# Substitutions in a minibinder against a Gordonia dehydratase

The target is a putative pterin-4-alpha-carbinolamine dehydratase from Gordonia. The site addressed here combines a largely nonpolar helix face, a neighboring strand, and loops rich in histidine. Every structure and binding effect described is a computational prediction, with no experimental measurement behind it.

Target sequence: MDTSESVTEIRWRETSDGLIATFATGSMVRGLDFVTRVVAAAEAANHHPDIDFRYPEVRLTLITHDAENAVTDKDHALAREISGIAGEMTID

Starting binder, 84 residues: SLEEEAERVAREGLRILAKMVKILAKMGVPESFIEKLVEKVEKGMEEAIERILKGDPKAAEKFIKMLEREFNKLAREELKKKRQ

Predicted starting complex, target first:
Amino acid sequence: MDTSESVTEIRWRETSDGLIATFATGSMVRGLDFVTRVVAAAEAANHHPDIDFRYPEVRLTLITHDAENAVTDKDHALAREISGIAGEMTID
Amino acid sequence: SLEEEAERVAREGLRILAKMVKILAKMGVPESFIEKLVEKVEKGMEEAIERILKGDPKAAEKFIKMLEREFNKLAREELKKKRQ
Repeated sequence: MDTSESVTEIRWRETSDGLIATFATGSMVRGLDFVTRVVAAAEAANHHPDIDFRYPEVRLTLITHDAENAVTDKDHALAREISGIAGEMTID
Repeated sequence: SLEEEAERVAREGLRILAKMVKILAKMGVPESFIEKLVEKVEKGMEEAIERILKGDPKAAEKFIKMLEREFNKLAREELKKKRQ
């Protein structure tokens, strides 16, 4: 169900590889500042996205390996928190 | 001037390195791997400065791409250990 009205770079897509989103951070420093906050959220949740840093964007993948590599409520919860971080940083 | 560009790239490189070290340490990357990253970045920065001073228009971009590659290498390997 893909009914997001947000910018396309931060829309999470559910795929066979997990929830995937790309964030257009625009610069190396903004990308690292974003990743800093993402890592803090992941540590607090004890659930970690795969982080692929490709200036000028950051690609995140969320999946629960212990649930037979499926997307779970943990993934959705962290995805929402990360979208909130991006909104606070004005990352589209 | 080329000297002003080299100074700017050096300052930005150090700023980027500091942020990368903080993130990698928070993720639990072993200190010895972080020390090797710092050595690679310092050497890469020296090479970038030299090339900038010689007028290489792609030196700064190549340096930034090297930083990206080295960061991803350590970060993604550590994240594989944390998979649940």

In the starting model, the binder's first helix lays Ile16, Met20, Ile23 and Met27 along the target helix, between Met28 and Val39. Its third helix follows the target strand from Asp50 to Arg54, and its tail, Arg83 and Gln84, reaches the target loop carrying His65 and Asp66. Each variant is made from the best design so far and compared with it.

## Isoleucine 16 to leucine

Changing isoleucine 16 to leucine, in the first helix, is predicted to be deleterious. Leucine keeps the contacts with target Met28 and Leu32 and adds Val29, but binder Lys19 loses its own contact with Val29. Moving the side chain's branch point may therefore redistribute the packing without improving it. Isoleucine stays.

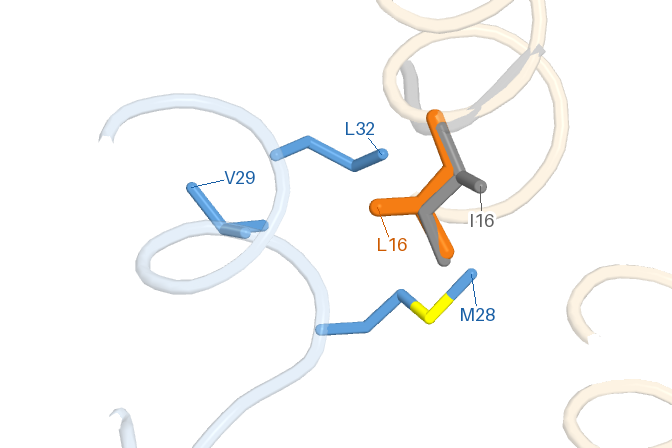
Isoleucine 16 (gray) to leucine (orange), with target Met28, Val29 and Leu32 in blue. The close-ups each come from a single predicted structure, whose polar contacts are dashed; the text goes by what most predictions agree on, which may be fewer bonds.

## Arginine 83 to glutamate

Substituting arginine 83 to glutamate is expected to reduce affinity greatly. In the tail, arginine both rests against target His65 and hydrogen bonds to it. Glutamate keeps only the packing, and the backbone of binder Gln84 loses its hydrogen bonds to target His65 and Asp66. A negative charge near target Asp50 may push the tail out of position, and the substitution is dropped.

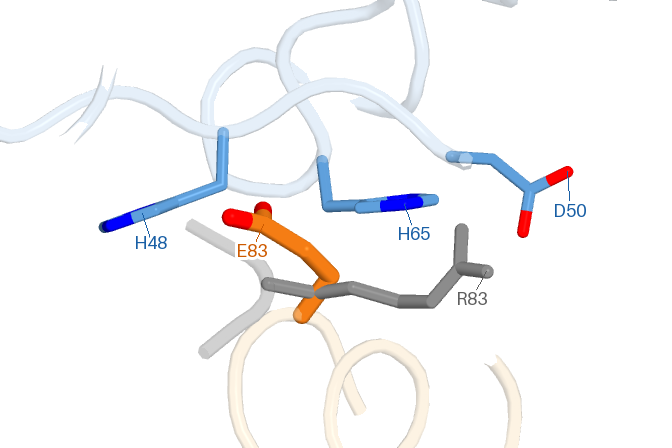
Arginine 83 to glutamate, with target His48, Asp50 and His65.

## Leucine 67 to valine

In the third helix, leucine 67 to valine is predicted to be neutral. Leucine only grazes target Met28, and the shorter valine makes no lasting contact, so there seems to be little to lose. The design keeps leucine.

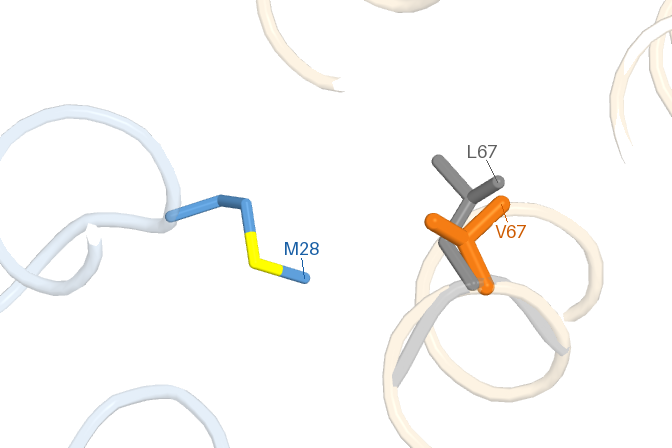
Leucine 67 to valine, with target Met28.

## Methionine 20 to tyrosine and glutamate 68 to tyrosine

Combining methionine 20 to tyrosine with glutamate 68 to tyrosine gives a much poorer predicted binder. Originally, Met20 in the first helix touches target Leu32, while Glu68 in the third lies against target Phe53 and Arg54. The variant cannot be placed reliably on the target. The bulky rings may crowd the interface, but this variant alone cannot apportion the damage. Neither is kept.

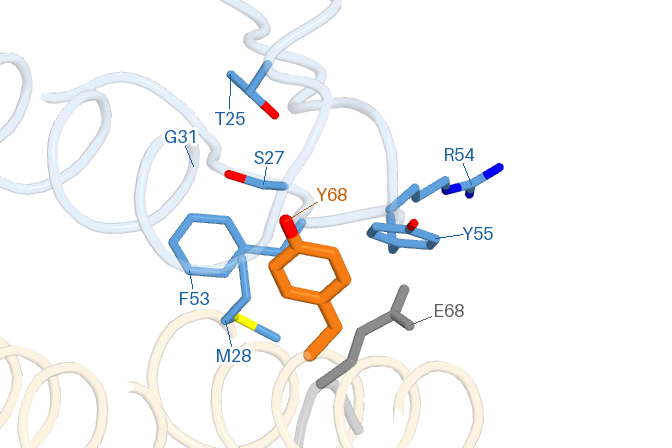
Glutamate 68 to tyrosine, with target residues including Met28, Phe53, Arg54 and Tyr55.

## Glutamine 84 to arginine

At the binder's last residue, glutamine 84 to arginine leaves predicted binding about the same. The backbone hydrogen bond to target His65 survives, the one to Asp66 goes, and the new positive charge sits near target Lys74. A chain end may be mobile enough to absorb these changes. The starting design remains the best so far.

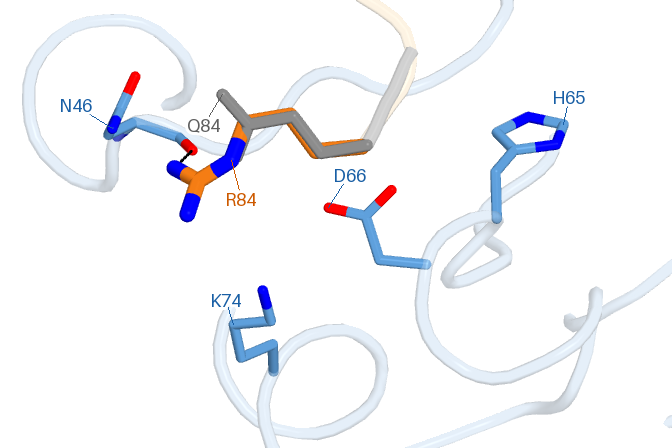
Glutamine 84 to arginine, with target Asn46, His65, Asp66 and Lys74.

## Arginine 83 to tyrosine

With arginine 83 changed to tyrosine, predicted binding is much weaker. The ring lies against target His48 and His65, and tyrosine hydrogen bonds to the His48 backbone. As with glutamate, however, the hydrogen bond to His65 disappears, along with the backbone pairing of binder Gln84 with target His65 and Asp66. This shared loss suggests that arginine, which is retained, helps position the whole tail.

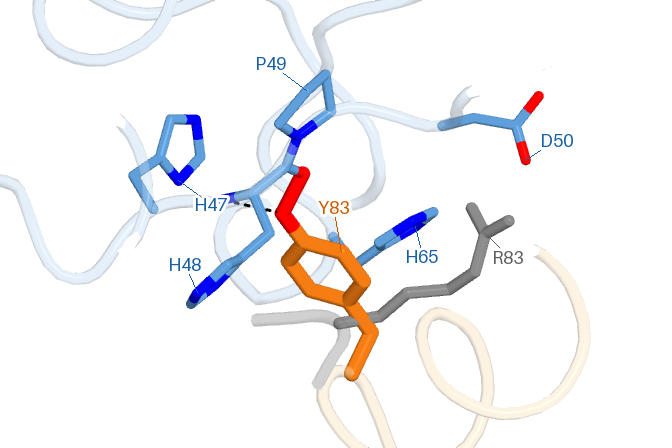
Arginine 83 to tyrosine, with target His47, His48, Pro49, Asp50 and His65.

## Asparagine 72 to valine

Asparagine 72 to valine is predicted to be very harmful. From the third helix, asparagine hydrogen bonds to target Asp52 and the backbone of Phe53, and also leans on Phe53. Valine's side chain cannot form such bonds, which may be why the variant has no dependable modelled position on the target. Asparagine stays.

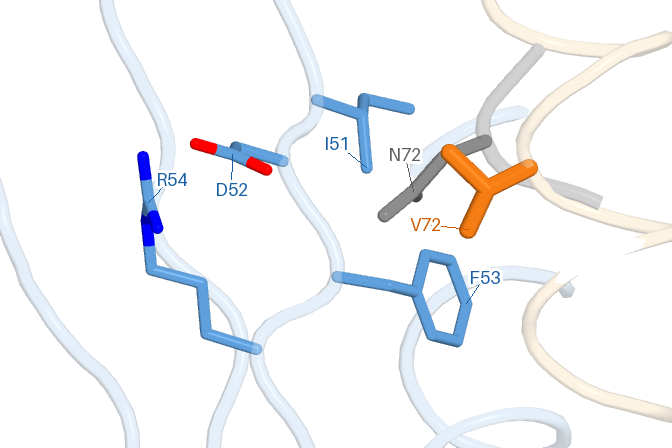
Asparagine 72 to valine, with target Ile51, Asp52, Phe53 and Arg54.

## Methionine 27 to glutamate

Changing methionine 27 to glutamate is expected to reduce affinity sharply. Methionine, in the first helix, covers target Val39, whereas with glutamate the arrangement of the complex becomes uncertain. Placing a carboxylate against a nonpolar side chain, near target Glu43, is probably costly. The variant is set aside.

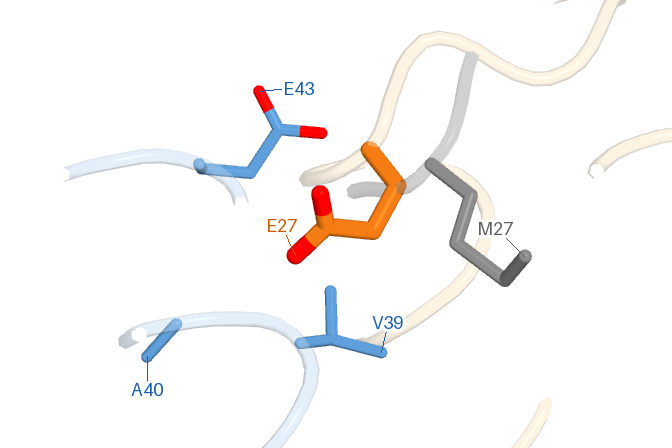
Methionine 27 to glutamate, overlaid on the earlier design's pose, with target Val39, Ala40 and Glu43.

## Phenylalanine 71 to glutamine and lysine 82 to arginine

Together, phenylalanine 71 to glutamine and lysine 82 to arginine are predicted to be strongly deleterious. Both sit in the third helix, where Phe71 spans target Leu32 and Phe53, and Lys82 forms a salt bridge with target Glu43 while touching His48. No trustworthy complex emerges for the variant. Losing the aromatic ring between the target's helix and strand is a plausible cause, but neither substitution is tested alone. Both are discarded.

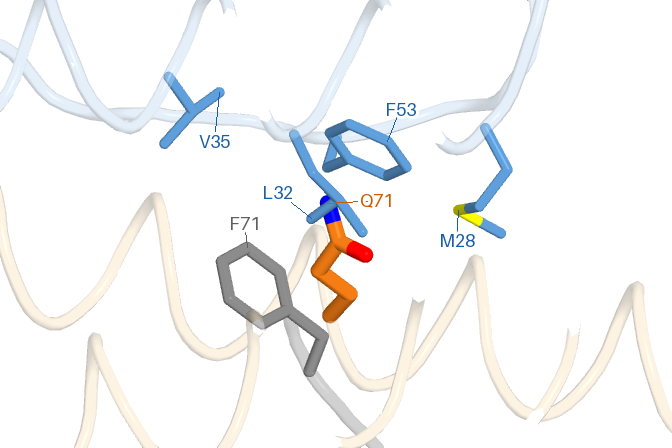
Phenylalanine 71 to glutamine, overlaid on the earlier design's pose, with target Met28, Leu32, Val35 and Phe53.

## Glutamate 68 to tyrosine

On its own, glutamate 68 to tyrosine makes a far poorer predicted binder. Tyrosine keeps the contacts with target Phe53 and Arg54 and adds Met28 and Tyr55, so lost packing does not explain the result. The ring may simply fit this surface poorly. This substitution could account for the earlier result with Tyr20, whose own effect remains unknown. Glutamate stays.

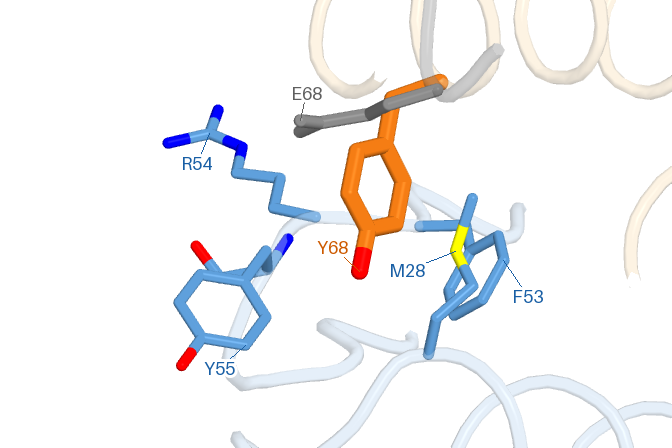
Glutamate 68 to tyrosine, with target Met28, Phe53, Arg54 and Tyr55.

## Arginine 15 to isoleucine and glutamine 84 to asparagine

Pairing arginine 15 to isoleucine with glutamine 84 to asparagine is predicted to be beneficial. In the first helix, arginine rests on target Val29, which isoleucine only brushes. In the tail, asparagine keeps the backbone pairing with target His65, loses that with Asp66, and adds hydrogen bonds to His47 and the backbone of Asn46. Binder Arg76 also loses its salt bridge to target Asp50.

The shorter amide may suit the target's loops better, although the gain cannot be assigned to either substitution. Both are carried forward in the new best design so far.

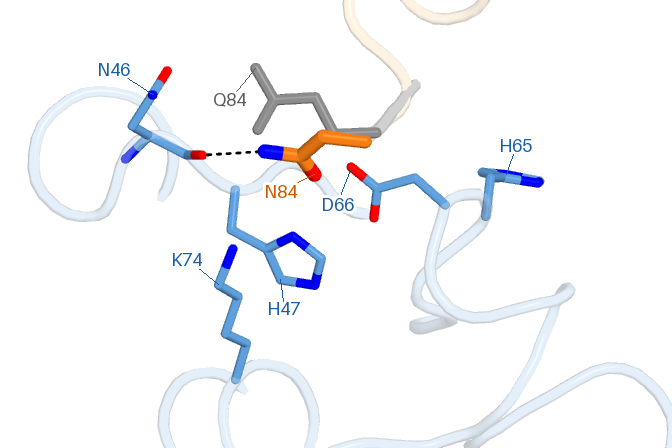
Glutamine 84 to asparagine, with target Asn46, His47, His65, Asp66 and Lys74.

## Lysine 26 to methionine

Lysine 26 to methionine, in the first helix, is expected to enhance affinity. Lysine lies over target Val39 and Ala40 without forming a salt bridge to the target. Methionine covers the same residues and reaches Thr36 as well. An uncharged chain of similar length probably suits this mostly nonpolar patch better, and it is carried forward.

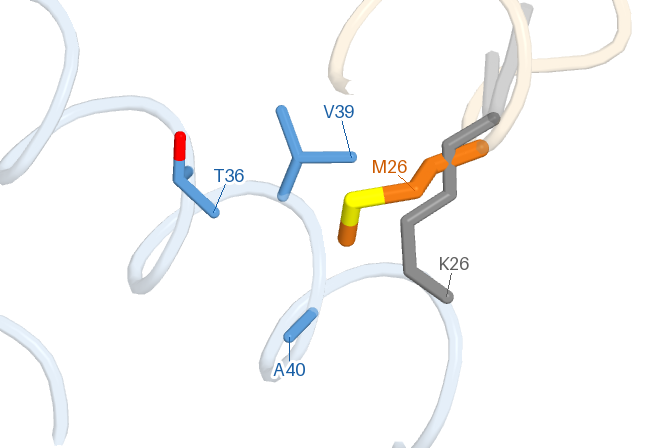
Lysine 26 to methionine, with target Thr36, Val39 and Ala40.

## Isoleucine 23 to methionine

One helical turn away, isoleucine 23 to methionine makes predicted binding much weaker. Methionine retains the contacts with target Leu32, Val35 and Thr36 and extends to Val39. Meanwhile, binder Met26 loses touch with target Ala40, and binder Arg76 regains its salt bridge with target Asp50. These changes do not readily explain so large a drop, though the compact, branched isoleucine may fit more snugly. It is retained.

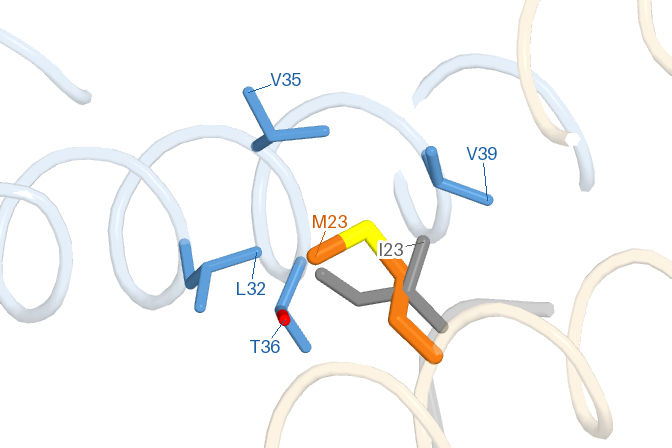
Isoleucine 23 to methionine, with target Leu32, Val35, Thr36 and Val39.

## Alanine 25 to arginine

Changing alanine 25 to arginine is predicted to be harmless, with no gain either. Neither residue makes a persistent contact with the target, so this first-helix position presumably leaves room for a long, charged side chain in solvent. Alanine stays.

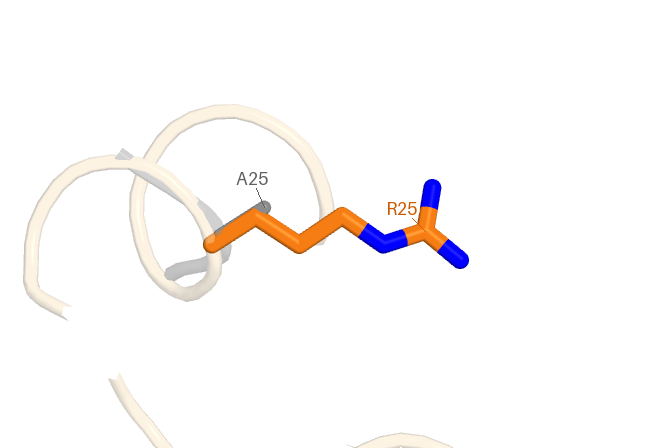
Alanine 25 to arginine, with no target residue near enough to be drawn.

## Methionine 27 to phenylalanine

Methionine 27 to phenylalanine is predicted to be highly deleterious. Both side chains touch target Val39, so the contacts leave the difference unexplained. A rigid ring may be too large for the space, which would mean that nonpolar character alone is insufficient here. The substitution is not kept.

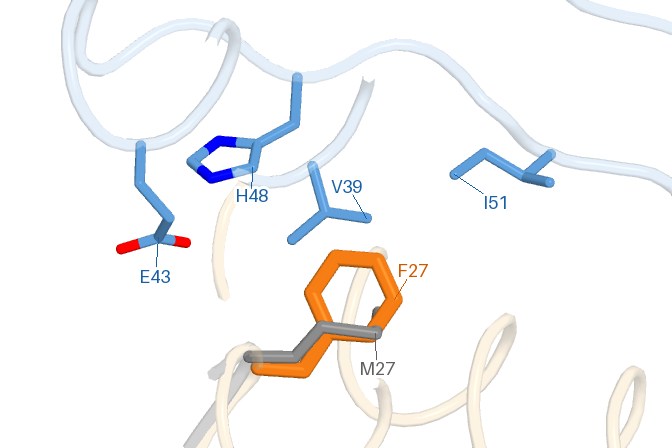
Methionine 27 to phenylalanine, with target Val39, Glu43, His48 and Ile51.

## Glutamate 68 to glutamine

Glutamate 68 to glutamine is expected to leave affinity essentially unchanged. Glutamine still lies against target Phe53 and Arg54 and adds a hydrogen bond to the Tyr55 backbone, while binder Ile64 gains contact with target Met28. Set beside the tyrosine result, this suggests that size and shape matter more than charge at position 68. The design keeps glutamate.

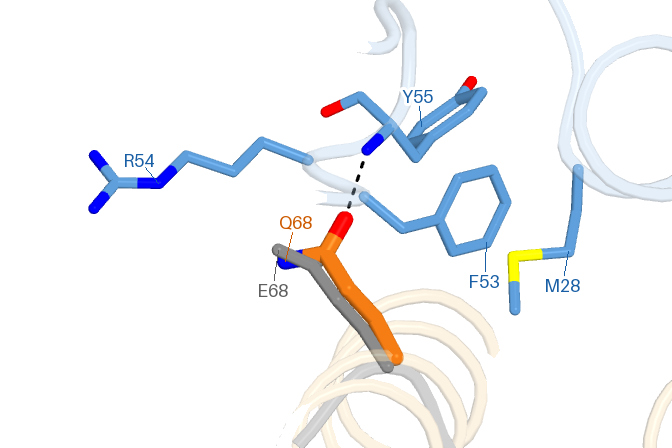
Glutamate 68 to glutamine, with target Met28, Phe53, Arg54 and Tyr55.

## Lysine 22 to aspartate and lysine 82 to threonine

The variant combining lysine 22 to aspartate with lysine 82 to threonine is a poorer predicted binder. Position 22, in the first helix, gives up only a glancing contact with target Thr36, whereas position 82 loses its salt bridge with target Glu43 and its packing against His48. Nearby, binder Leu79 and Arg83 stop packing against target Ile51 and His65, respectively, and binder Asn84 loses its bond to target Asn46.

Polar contacts gained by binder Glu68, Asn72 and Arg76 apparently do not compensate. Loosening at the end of the third helix is a reasonable explanation, though Asp22 may contribute. Both lysines stay.

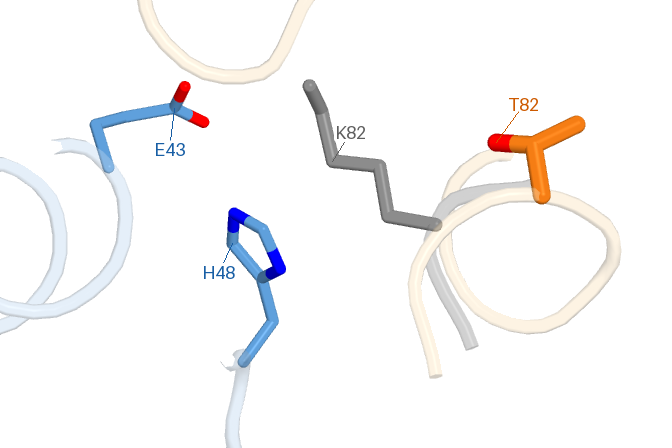
Lysine 82 to threonine, with target Glu43 and His48.

## Methionine 27 to leucine

With methionine 27 changed to leucine, predicted binding is stronger. The partner is still target Val39, so the contacts alone do not show why. Leucine is uncharged, smaller than phenylalanine and less flexible than methionine, and the results at this position together suggest a preference for a compact aliphatic side chain. Leucine joins the best design so far.

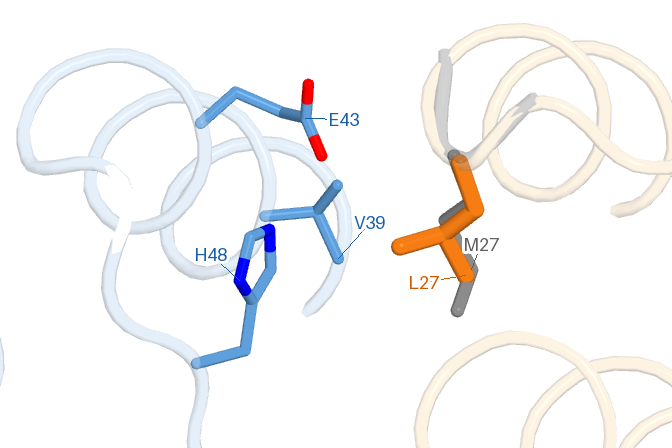
Methionine 27 to leucine, with target Val39, Glu43 and His48.

## Glycine 13 to serine

In the first helix, glycine 13 to serine is predicted to be neutral. Neither residue holds a contact with the target. Elsewhere, binder Glu68 gains a hydrogen bond to the backbone of target Arg54, without evident benefit. Glycine stays.

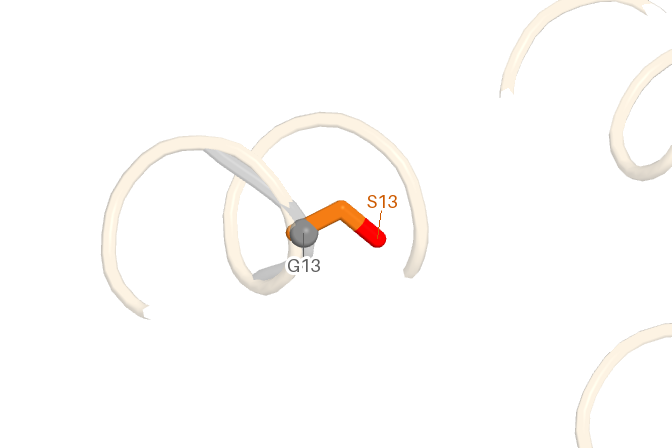
Glycine 13 to serine, with no target residue near enough to be drawn.

## The final design

The best design overall carries arginine 15 to isoleucine, lysine 26 to methionine, methionine 27 to leucine and glutamine 84 to asparagine. It is a far better predicted binder than the starting design, and its interface is modelled with confidence.

Final sequence: SLEEEAERVAREGLIILAKMVKILAMLGVPESFIEKLVEKVEKGMEEAIERILKGDPKAAEKFIKMLEREFNKLAREELKKKRN

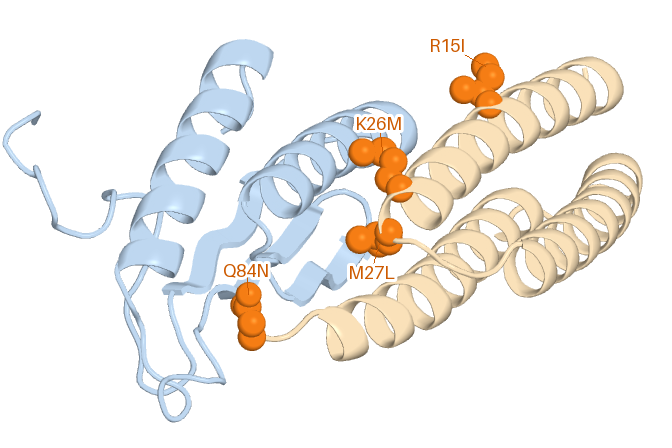
The final complex, with the target in pale blue, the binder in pale orange and the side chains that differ from the start as orange spheres.

## What this target wants from a binder

Along the target helix, the predictions favor nonpolar side chains of closely matched shape. Binder Ile16, Met20 and Ile23 gather around target Leu32, while binder Met26 and Leu27 cover target Val39. Binder Lys19 adds a salt bridge to target Asp33, and the aromatic ring of binder Phe71 links this patch to target Phe53.

Along the strand and loops, the favored contacts are more polar. Binder Asn72 offers an amide to the backbone of target Phe53, and position 68 accepts glutamate or glutamine. In the final model, binder Arg76, Lys82 and Arg83 pair with target Asp52, Glu43 and Asp50, respectively. Arg83 also hydrogen bonds to target His65, while binder Asn84 bonds to target Asn46 and His47 and pairs its backbone with His65 and Asp66.

The predictions argue against leucine at binder position 16, methionine at 23, an acid or aromatic ring at 27, tyrosine at 68, valine at 72, and glutamate or tyrosine at 83. The substitutions tried at 13, 25 and 67, which have little or no target contact, make little difference. Several variants touch more of the target yet are poorer predicted binders, so the predictions favor side chains that fit their own space and preserve their neighbors' contacts.